# Mutating a minibinder against a YhcH/YjgK/YiaL family protein

The surface this binder covers is a patch of strands and neighbouring loops, where aromatic and aliphatic side chains lie among charged ones. It belongs to a YhcH/YjgK/YiaL family protein from Planctomycetia, and the binder is a 64-residue miniprotein. Every structure and binding outcome here comes from computation rather than measurement.

Target sequence: MIVSTLAEAGRYQALHPRFAKAFEYLRSLSPSNFAEGRHEIDGDDLFAIAWAGFGNGQADAVLEAHRKYIDIQYVVSGFDVMGWRPLEACERPKQAYDAEKDLAFYFDRPDCWCRVPAGSFAIFYPEDVHAPLAATTSMKKVVVKVKLD

Starting binder: EDYDDYVLSYFWYYKDDNGNYIYNIKLRTKDGDIVFSAIVTEEELEEIIEEYGDVMEIYEVDIH

Modelled complex:
């Protein structure tokens, strides 16, 4: 798991070939050009999902995991609260891996919670099980999905 | 009231203990202000789409 600011994103750019393009996309965003929905950057290899709404609170936030994609979860306005737990520590499956949705859920609870404000992001690899949407106030956020090779 | 100022969006949130999909829905103004959000069953979502789909924009945004 990586938590940082978009201003410092260059530090992490070498970790994946598509990260440079992902961060360039995020730098182009503002509250005034925010459009909810799916945005293709490079087909299914790199796309973003823009979303505006309320979180469900920490008690109701659910641990999810992906196998095919890295998540870059960026906050455009407001903040999110995101839980984290290593995949190897998750022992209580809630939903088995669904390959079409690239998604599994766990009843396990996060080991830590991070407040991610506007201008900041979290990067979640497949081994980073995460519980996003744990804030209770309105936010605008973007999830960039970076396909694993 | 006036449905043309509003947009409803939803996403699949989780499965319940019986394997049924549970949805998060939200109502917002076209300017982007969030009016409310709620957790609904698949059946409740289908009823909302049936009742309001002709009078406001309703769409899915999968944020997972």
């Amino acid at each position: 798991m990586i938590v940082s600011t978009l201003a410092e994103a260059g530090r992490y750019q070498a970790l994946h070939p598509r990260f440079a393009k992902a961060f360039e996309y995020l730098r182009s965003l503002s509250p005034s050009n925010f459009a909810e929905g799916r945005h293709e950057i490079d087909g299914d290899d790199l796309f973003a999902i823009a979303w505006a709404g309320f979180g469900n609170g920490q008690a109701d936030a659910v641990l999810e995991a992906h196998r095919k994609y890295i998540d870059i979860q960026y906050v455009v306005s407001g903040f999110d609260v995101m839980g984290w737990r290593p995949l190897e520590a998750c022992e209580r499956p809630k939903q088995a891996y669904d390959a079409e949705k690239d998604l599994a859920f766990y009843f396990d609870r996060p080991d830590c919670w991070c407040r991610v404000p506007a201008g900041s992001f979290a990067i979640f690899y497949p081994e980073d099980v995460h519980a996003p949407l744990a804030a209770t106030t309105s936010m605008k956020k973007v999830v960039v999905k970076v396909k694993l090779d | 009231e006036d449905y043309d100022d509003y947009v409803l969006s939803y996403f699949w949130y989780y499965k319940d203990d019986n394997g049924n999909y549970i949805y998060n829905i939200k109502l917002r103004t076209k300017d982007g202000d969030i009016v409310f959000s709620a957790i609904v069953t698949e059946e409740e979502l289908e009823e909302i789409i049936e009742e309001y789909g002709d009078v406001m924009e309703i769409y899915e945004v999968d944020i997972h």

Mutations are always in the binder. Each mutant is made from the running best, initially the starting binder, and compared with it.

## F to H at position 11, I to S at position 63

Problem. Binder F11 packs against target W51 and L133, and binder I63 against target I49, W51 and V143. Predict the direction in which these mutations shift affinity.

Solution. Downward; predicted affinity drops, and the mutant has no reliable bound pose. Both replacements are more polar and probably suit this hydrophobic patch poorly, though their effects cannot be separated.

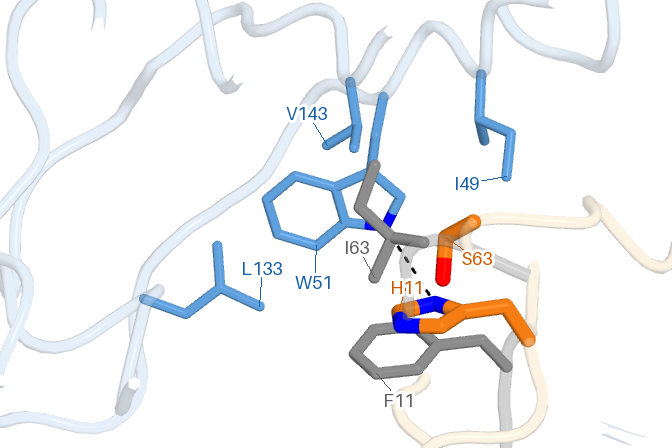
F to H at position 11 and I to S at position 63 beside target I49, W51, L133 and V143, with old side chains gray, new ones orange and target residues blue. Only one of the repeated predictions is pictured each time, with dashes for its possible hydrogen bonds; the description keeps to bonds found in a majority of the models.

## Y to D at position 13, D to N at position 62

Problem. Binder Y13 packs on target N56 and hydrogen-bonds to it and to the target D60 backbone. Binder D62 grazes target I49. Could these mutations cost the binder some grip?

Solution. No, the predicted grip stays about the same. Binder D13 only brushes target F105, and binder N62 still grazes target I49. New packing between binder Y21 and target K101 may offset the losses. The starting binder remains the running best.

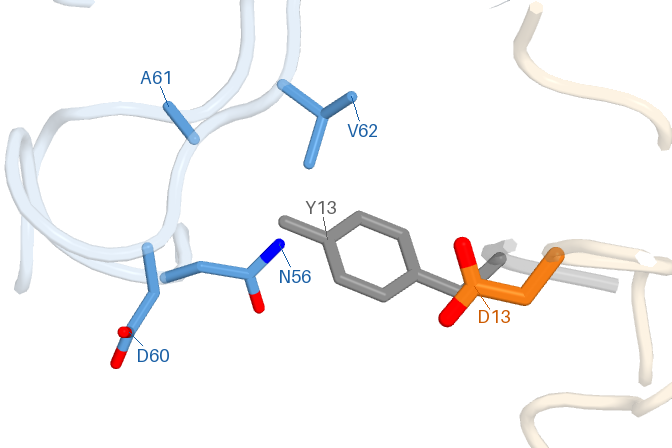
Y to D at position 13, with target N56, D60, A61 and V62.

## S to Q at position 37, Y to K at position 59

Problem. Binder S37 scarcely reaches target F54, and binder Y59 hydrogen-bonds to target E36. What is the effect on binding?

Solution. Positive, as predicted, so this mutant becomes the running best. Binder Q37 packs on target W51 and F54 and hydrogen-bonds to the F54 backbone, while binder K59 hardly meets target E36. Glutamine's longer reach is a plausible cause, though neither mutation is tested alone.

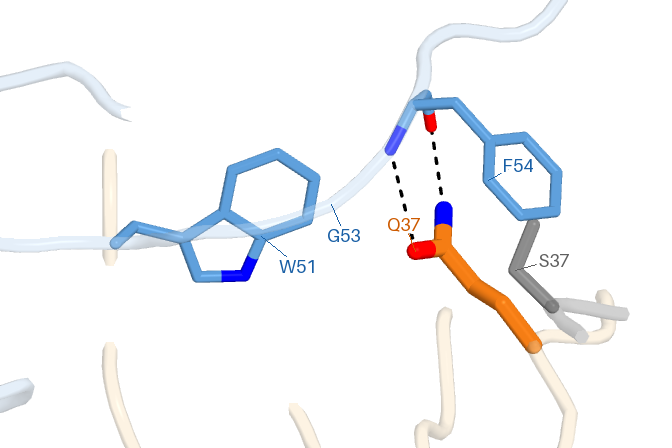
S to Q at position 37, with target W51, G53 and F54.

## Y to A at position 13, K to V at position 15, I to L at position 63

Problem. Binder Y13 hydrogen-bonds to target N56. Binder K15 packs on target Q95 and makes a backbone hydrogen bond to target K94. Binder I63 rests on target I49, W51 and V143. Can you tell whether these mutations damage the interface?

Solution. Yes, binding is predicted to suffer, and no dependable pose emerges. With three mutations together, this mutant cannot show which is responsible.

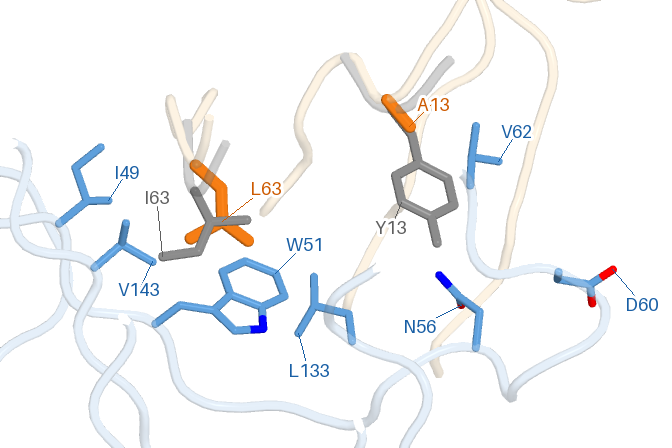
Y to A at position 13 and I to L at position 63, with target I49, W51, N56, D60 and V143.

## F to W at position 11, D to P at position 62

Problem. Binder F11 lies on target W51, and binder D62 grazes target I49. If these mutations were made, would binding suffer?

Solution. Yes, predicted binding weakens. Both new residues keep those contacts, but binder Q37 leaves target W51 and binder H64 leaves target F105. The larger ring or the rigid proline may disturb nearby packing.

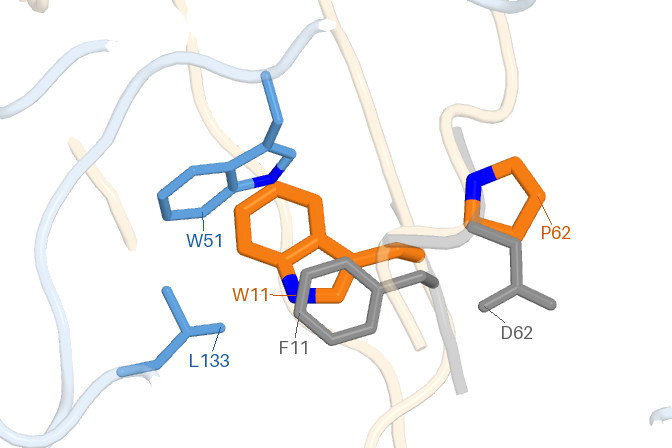
F to W at position 11 and D to P at position 62, with target W51 and L133.

## I to L at position 63

Problem. Binder I63, in the terminal loop, packs against target I49, W51 and V143. Describe the binding consequence of leucine here.

Solution. Decline, by prediction. Binder L63 keeps target W51 and V143 but trades I49 for L133. Leucine is just as large and similarly hydrophobic, so the patch appears sensitive to where the side chain branches.

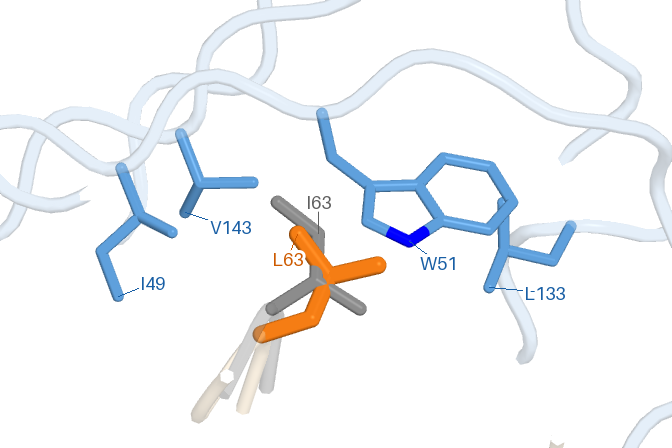
I to L at position 63, with target I49, W51, L133 and V143.

## D to K at position 33, V to I at position 61

Problem. Binder D33 has no lasting target contact, while binder V61, on the fourth strand, packs on target G37 and W51. Which way does affinity shift?

Solution. Upward; predicted affinity rises, and both mutations join the running best. Binder I61 packs on target E36 and G37, and binder K33 makes no steady contact. Isoleucine may fill the space better while keeping the branching that suits a strand, but the charge reversal could also contribute.

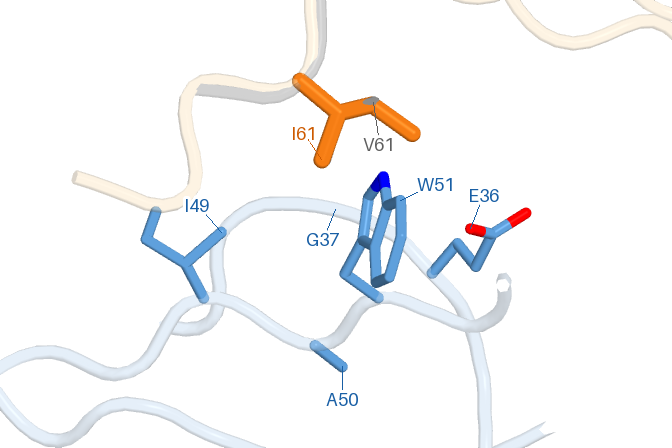
V to I at position 61, with target E36, G37 and W51.

## N to H at position 24

Problem. Binder N24, on the second strand, lightly touches target W51 and N56. Could histidine here cost some grip?

Solution. Yes, the modelled grip loosens. Binder H24 finds no steady contact and the pose shifts, parting binder F11 from target W51 and binder Y13 from target N56. The bulkier ring may not fit the original arrangement.

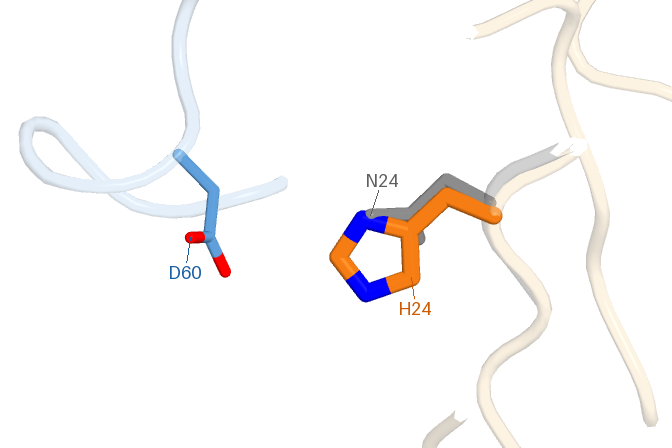
N to H at position 24 near target D60, with the old binder laid onto the new pose.

## Y to A at position 13

Problem. Binder Y13 packs on and hydrogen-bonds to target N56. What does alanine here do to binding?

Solution. The predicted effect is negative. Binder A13 only skims target F105, and the pose moves, breaking the salt bridge from binder K26 to target E36. Since aspartate is tolerated in an earlier double mutant, this position may need polarity more than it needs a ring.

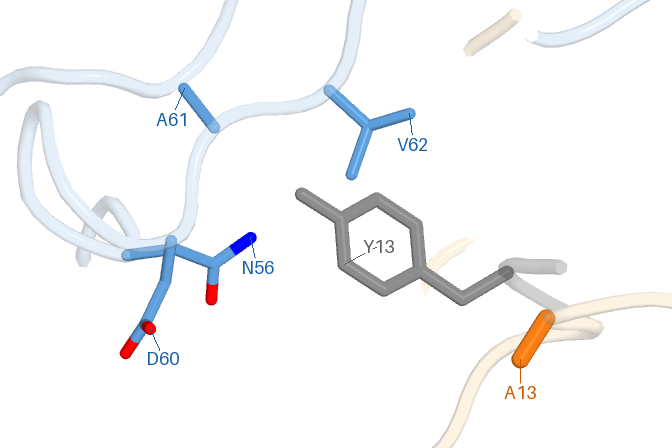
Y to A at position 13, with target N56, D60, A61 and V62.

## W to F at position 12, Y to H at position 14, L to A at position 45

Problem. Binder W12 packs on target Q95, K101, L103 and F105, and binder Y14 on target K94. Binder L45, in the helix, has no steady target contact. Do these mutations damage the interface?

Solution. No, binding is predicted to benefit, and the running best takes all three. Binder F12 packs on target Q95, binder H14 settles on target V62 and F105, and binder A45 stays out of contact. Binder D17 gains a salt bridge to target K94, and binder K59 a hydrogen bond to the target E36 backbone. Smaller rings may seat the first strand better, but no single mutation can be credited.

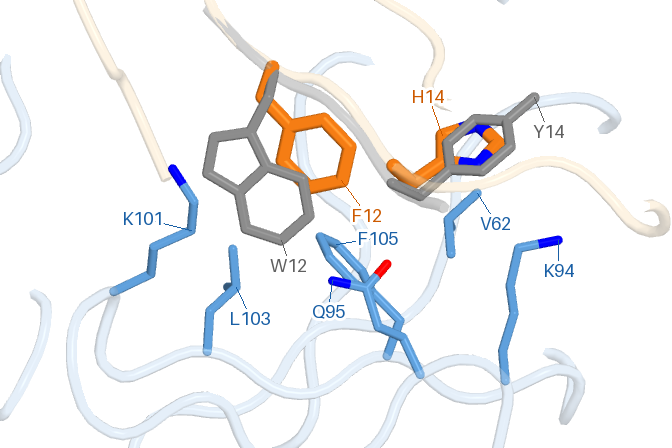
W to F at position 12 and Y to H at position 14, with target V62, K94, Q95, K101, L103 and F105.

## K to S at position 59

Problem. Binder K59 hydrogen-bonds to the backbone of target E36. If it became serine, would binding suffer?

Solution. No, predicted binding holds about steady, and the running best keeps lysine. Binder S59 makes no lasting contact, so that hydrogen bond seems dispensable.

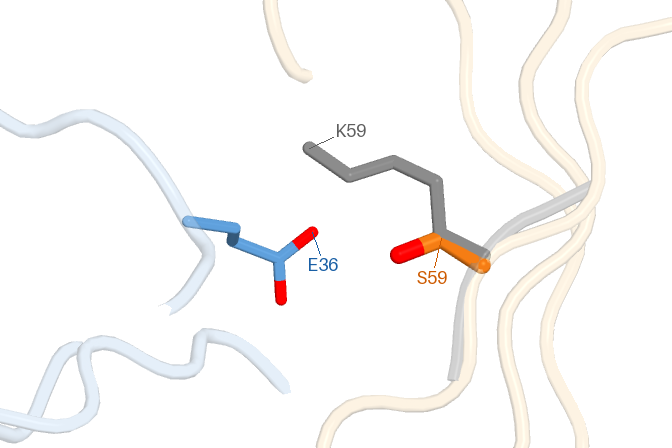
K to S at position 59, with target E36.

## Y to W at position 13, I to K at position 61

Problem. Binder Y13 hydrogen-bonds to target N56, and binder I61 packs on target E36, G37 and W51. Give the binding consequence.

Solution. Decline, and the predicted drop is large, with no trustworthy pose. Tryptophan adds bulk and lysine puts charge into a packed site; either could be at fault.

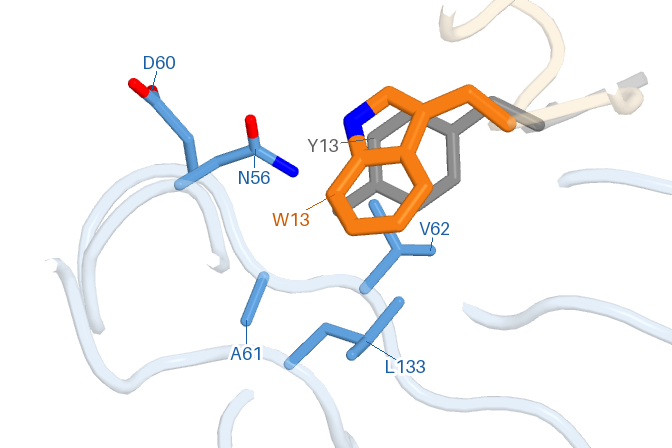
Y to W at position 13 near target N56, D60 and V62, with the mutant laid onto the earlier design's pose.

## I to M at position 61, D to E at position 62

Problem. Binder I61 sits against target E36, G37 and W51, while binder D62 grazes target I49. Predict the direction of the affinity shift.

Solution. Sharply downward in the prediction, without a reliable pose. Flexible, unbranched methionine may fit worse than isoleucine, although the longer glutamate cannot be ruled out.

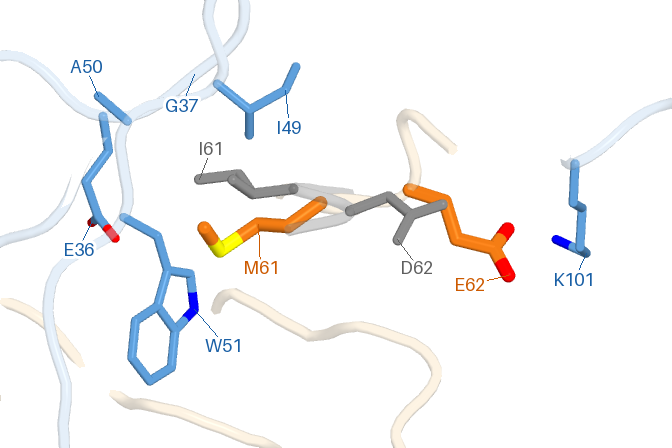
I to M at position 61 and D to E at position 62 near target E36, G37, I49 and W51, with the mutant laid onto the earlier design's pose.

## F to W at position 12, Q to Y at position 37, I to V at position 63

Problem. Binder F12 touches target Q95. Binder Q37 packs on target W51 and F54 and hydrogen-bonds to the F54 backbone. Binder I63 covers target I49, W51 and V143. Could these mutations cost some grip?

Solution. Yes, the predicted grip loosens greatly. Binder W12 adds target K101, L103 and F105, and binder V63 keeps isoleucine's partners, but binder Y37 has no steady contact. Losing glutamine's interactions is a plausible cause, though binder H14, K15 and D17 also lose contacts.

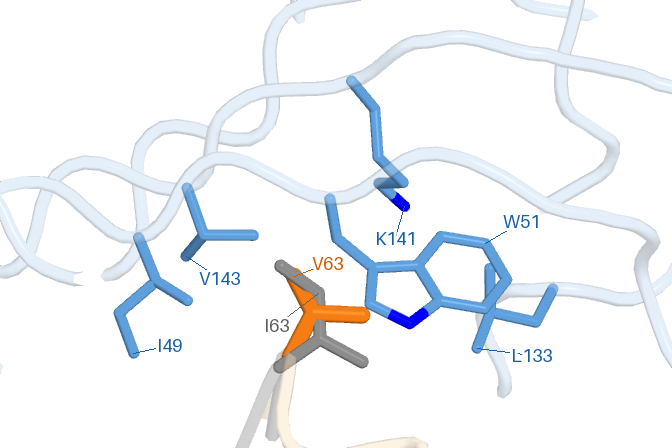
I to V at position 63, with target I49, W51 and V143.

## H to Y at position 64

Problem. Binder H64, the last residue, packs on target E64, L103 and F105. It hydrogen-bonds to target E64 and, through the backbone, to target K145. What is tyrosine's effect on binding?

Solution. Negative, and strongly so in the prediction. Binder Y64 keeps target L103 and K145 and reaches K101, but loses E64 and F105. Histidine's compact polar ring probably fits where a longer side chain cannot.

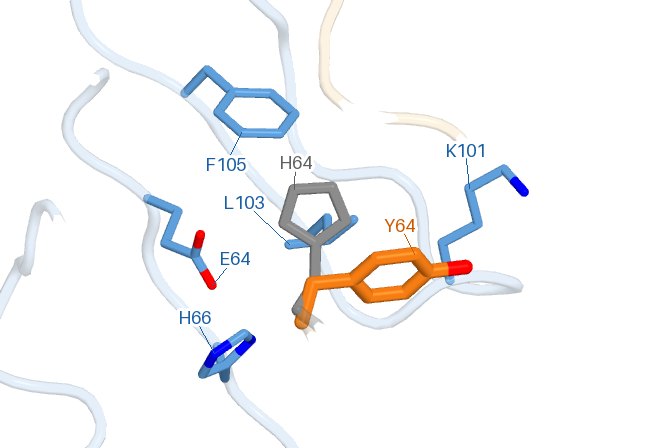
H to Y at position 64, with target E64, K101, L103 and F105.

## Y to F at position 13, I to M at position 61, H to R at position 64

Problem. Binder Y13 hydrogen-bonds to target N56, and binder I61 packs on target E36, G37 and W51. Binder H64 engages target E64, L103, F105 and K145. Can you tell whether these mutations harm the interface?

Solution. Yes, predicted binding suffers badly. Binder F13 packs on target N56 without the hydrogen bond, and binder M61 retains only target E36. Binder R64 keeps histidine's partners and forms a salt bridge with target E64, which apparently cannot compensate. Methionine at 61 recurs in a large drop, making it a suspect.

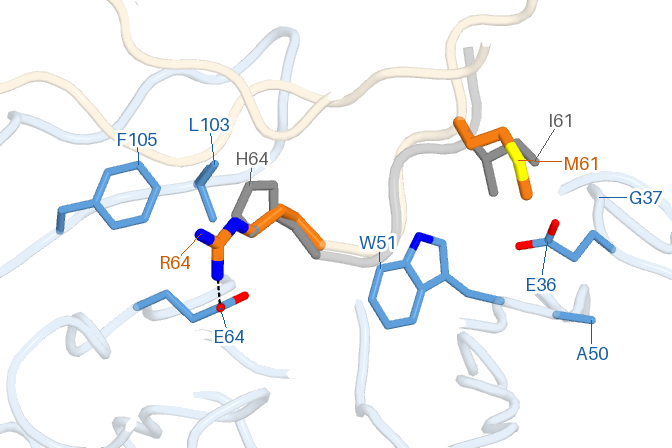
I to M at position 61 and H to R at position 64, with target E36, G37, W51, E64, L103 and F105.

## K to V at position 15

Problem. Binder K15, on the first strand, packs on target Q95 and makes backbone hydrogen bonds to target K94 and Q95. If it became valine, would binding suffer?

Solution. No, predicted binding improves, and this mutant becomes the running best. Binder V15 keeps the Q95 packing and the K94 bond, so contacts do not explain the gain. Valine may stabilize the strand or remove repulsion from target K94. The earlier triple mutant containing it probably suffers from A13 and L63, each unfavorable alone.

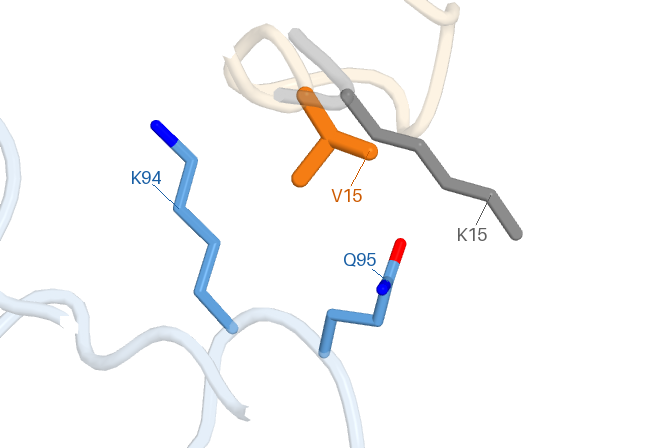
K to V at position 15, with target K94 and Q95.

## What this target wants from a binder

That last mutant is the best overall, predicted to bind far better than the start, with a confidently modelled interface.

Final binder: EDYDDYVLSYFFYHVDDNGNYIYNIKLRTKDGKIVFQAIVTEEEAEEIIEEYGDVMEIKEIDIH

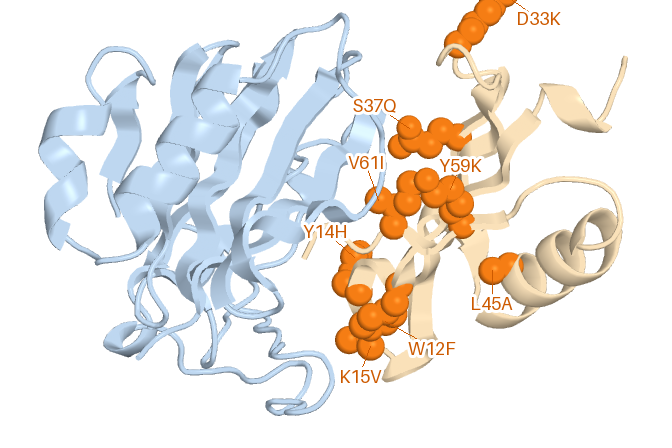
The whole final complex, target pale blue and binder pale orange, with side chains that differ from the start as orange spheres.

The predictions favor surrounding target W51 with binder F11, Q37, I61 and I63. Isoleucine suits both 61 and 63, and glutamine at 37 combines packing with a hydrogen bond to the target F54 backbone. At 64 they favor histidine, which joins target E64 to packing on target L103 and F105.

Along the first strand, the favored design has modest rings at 12 and 14, both ending up against target F105, and valine at 15 beside target Q95. Tyrosine stays at 13, where polarity may matter. Binder D17 pairs with target K94, and binder K26 and R28 with target E36, though these three are never mutated. Position 59 appears tolerant.

The predictions disfavor alanine at 13, histidine at 24, leucine at 63 and tyrosine at 64. On weaker evidence from combined mutations, they also argue against long flexible side chains at 61, tyrosine at 37 and polar replacements at 11 and 63.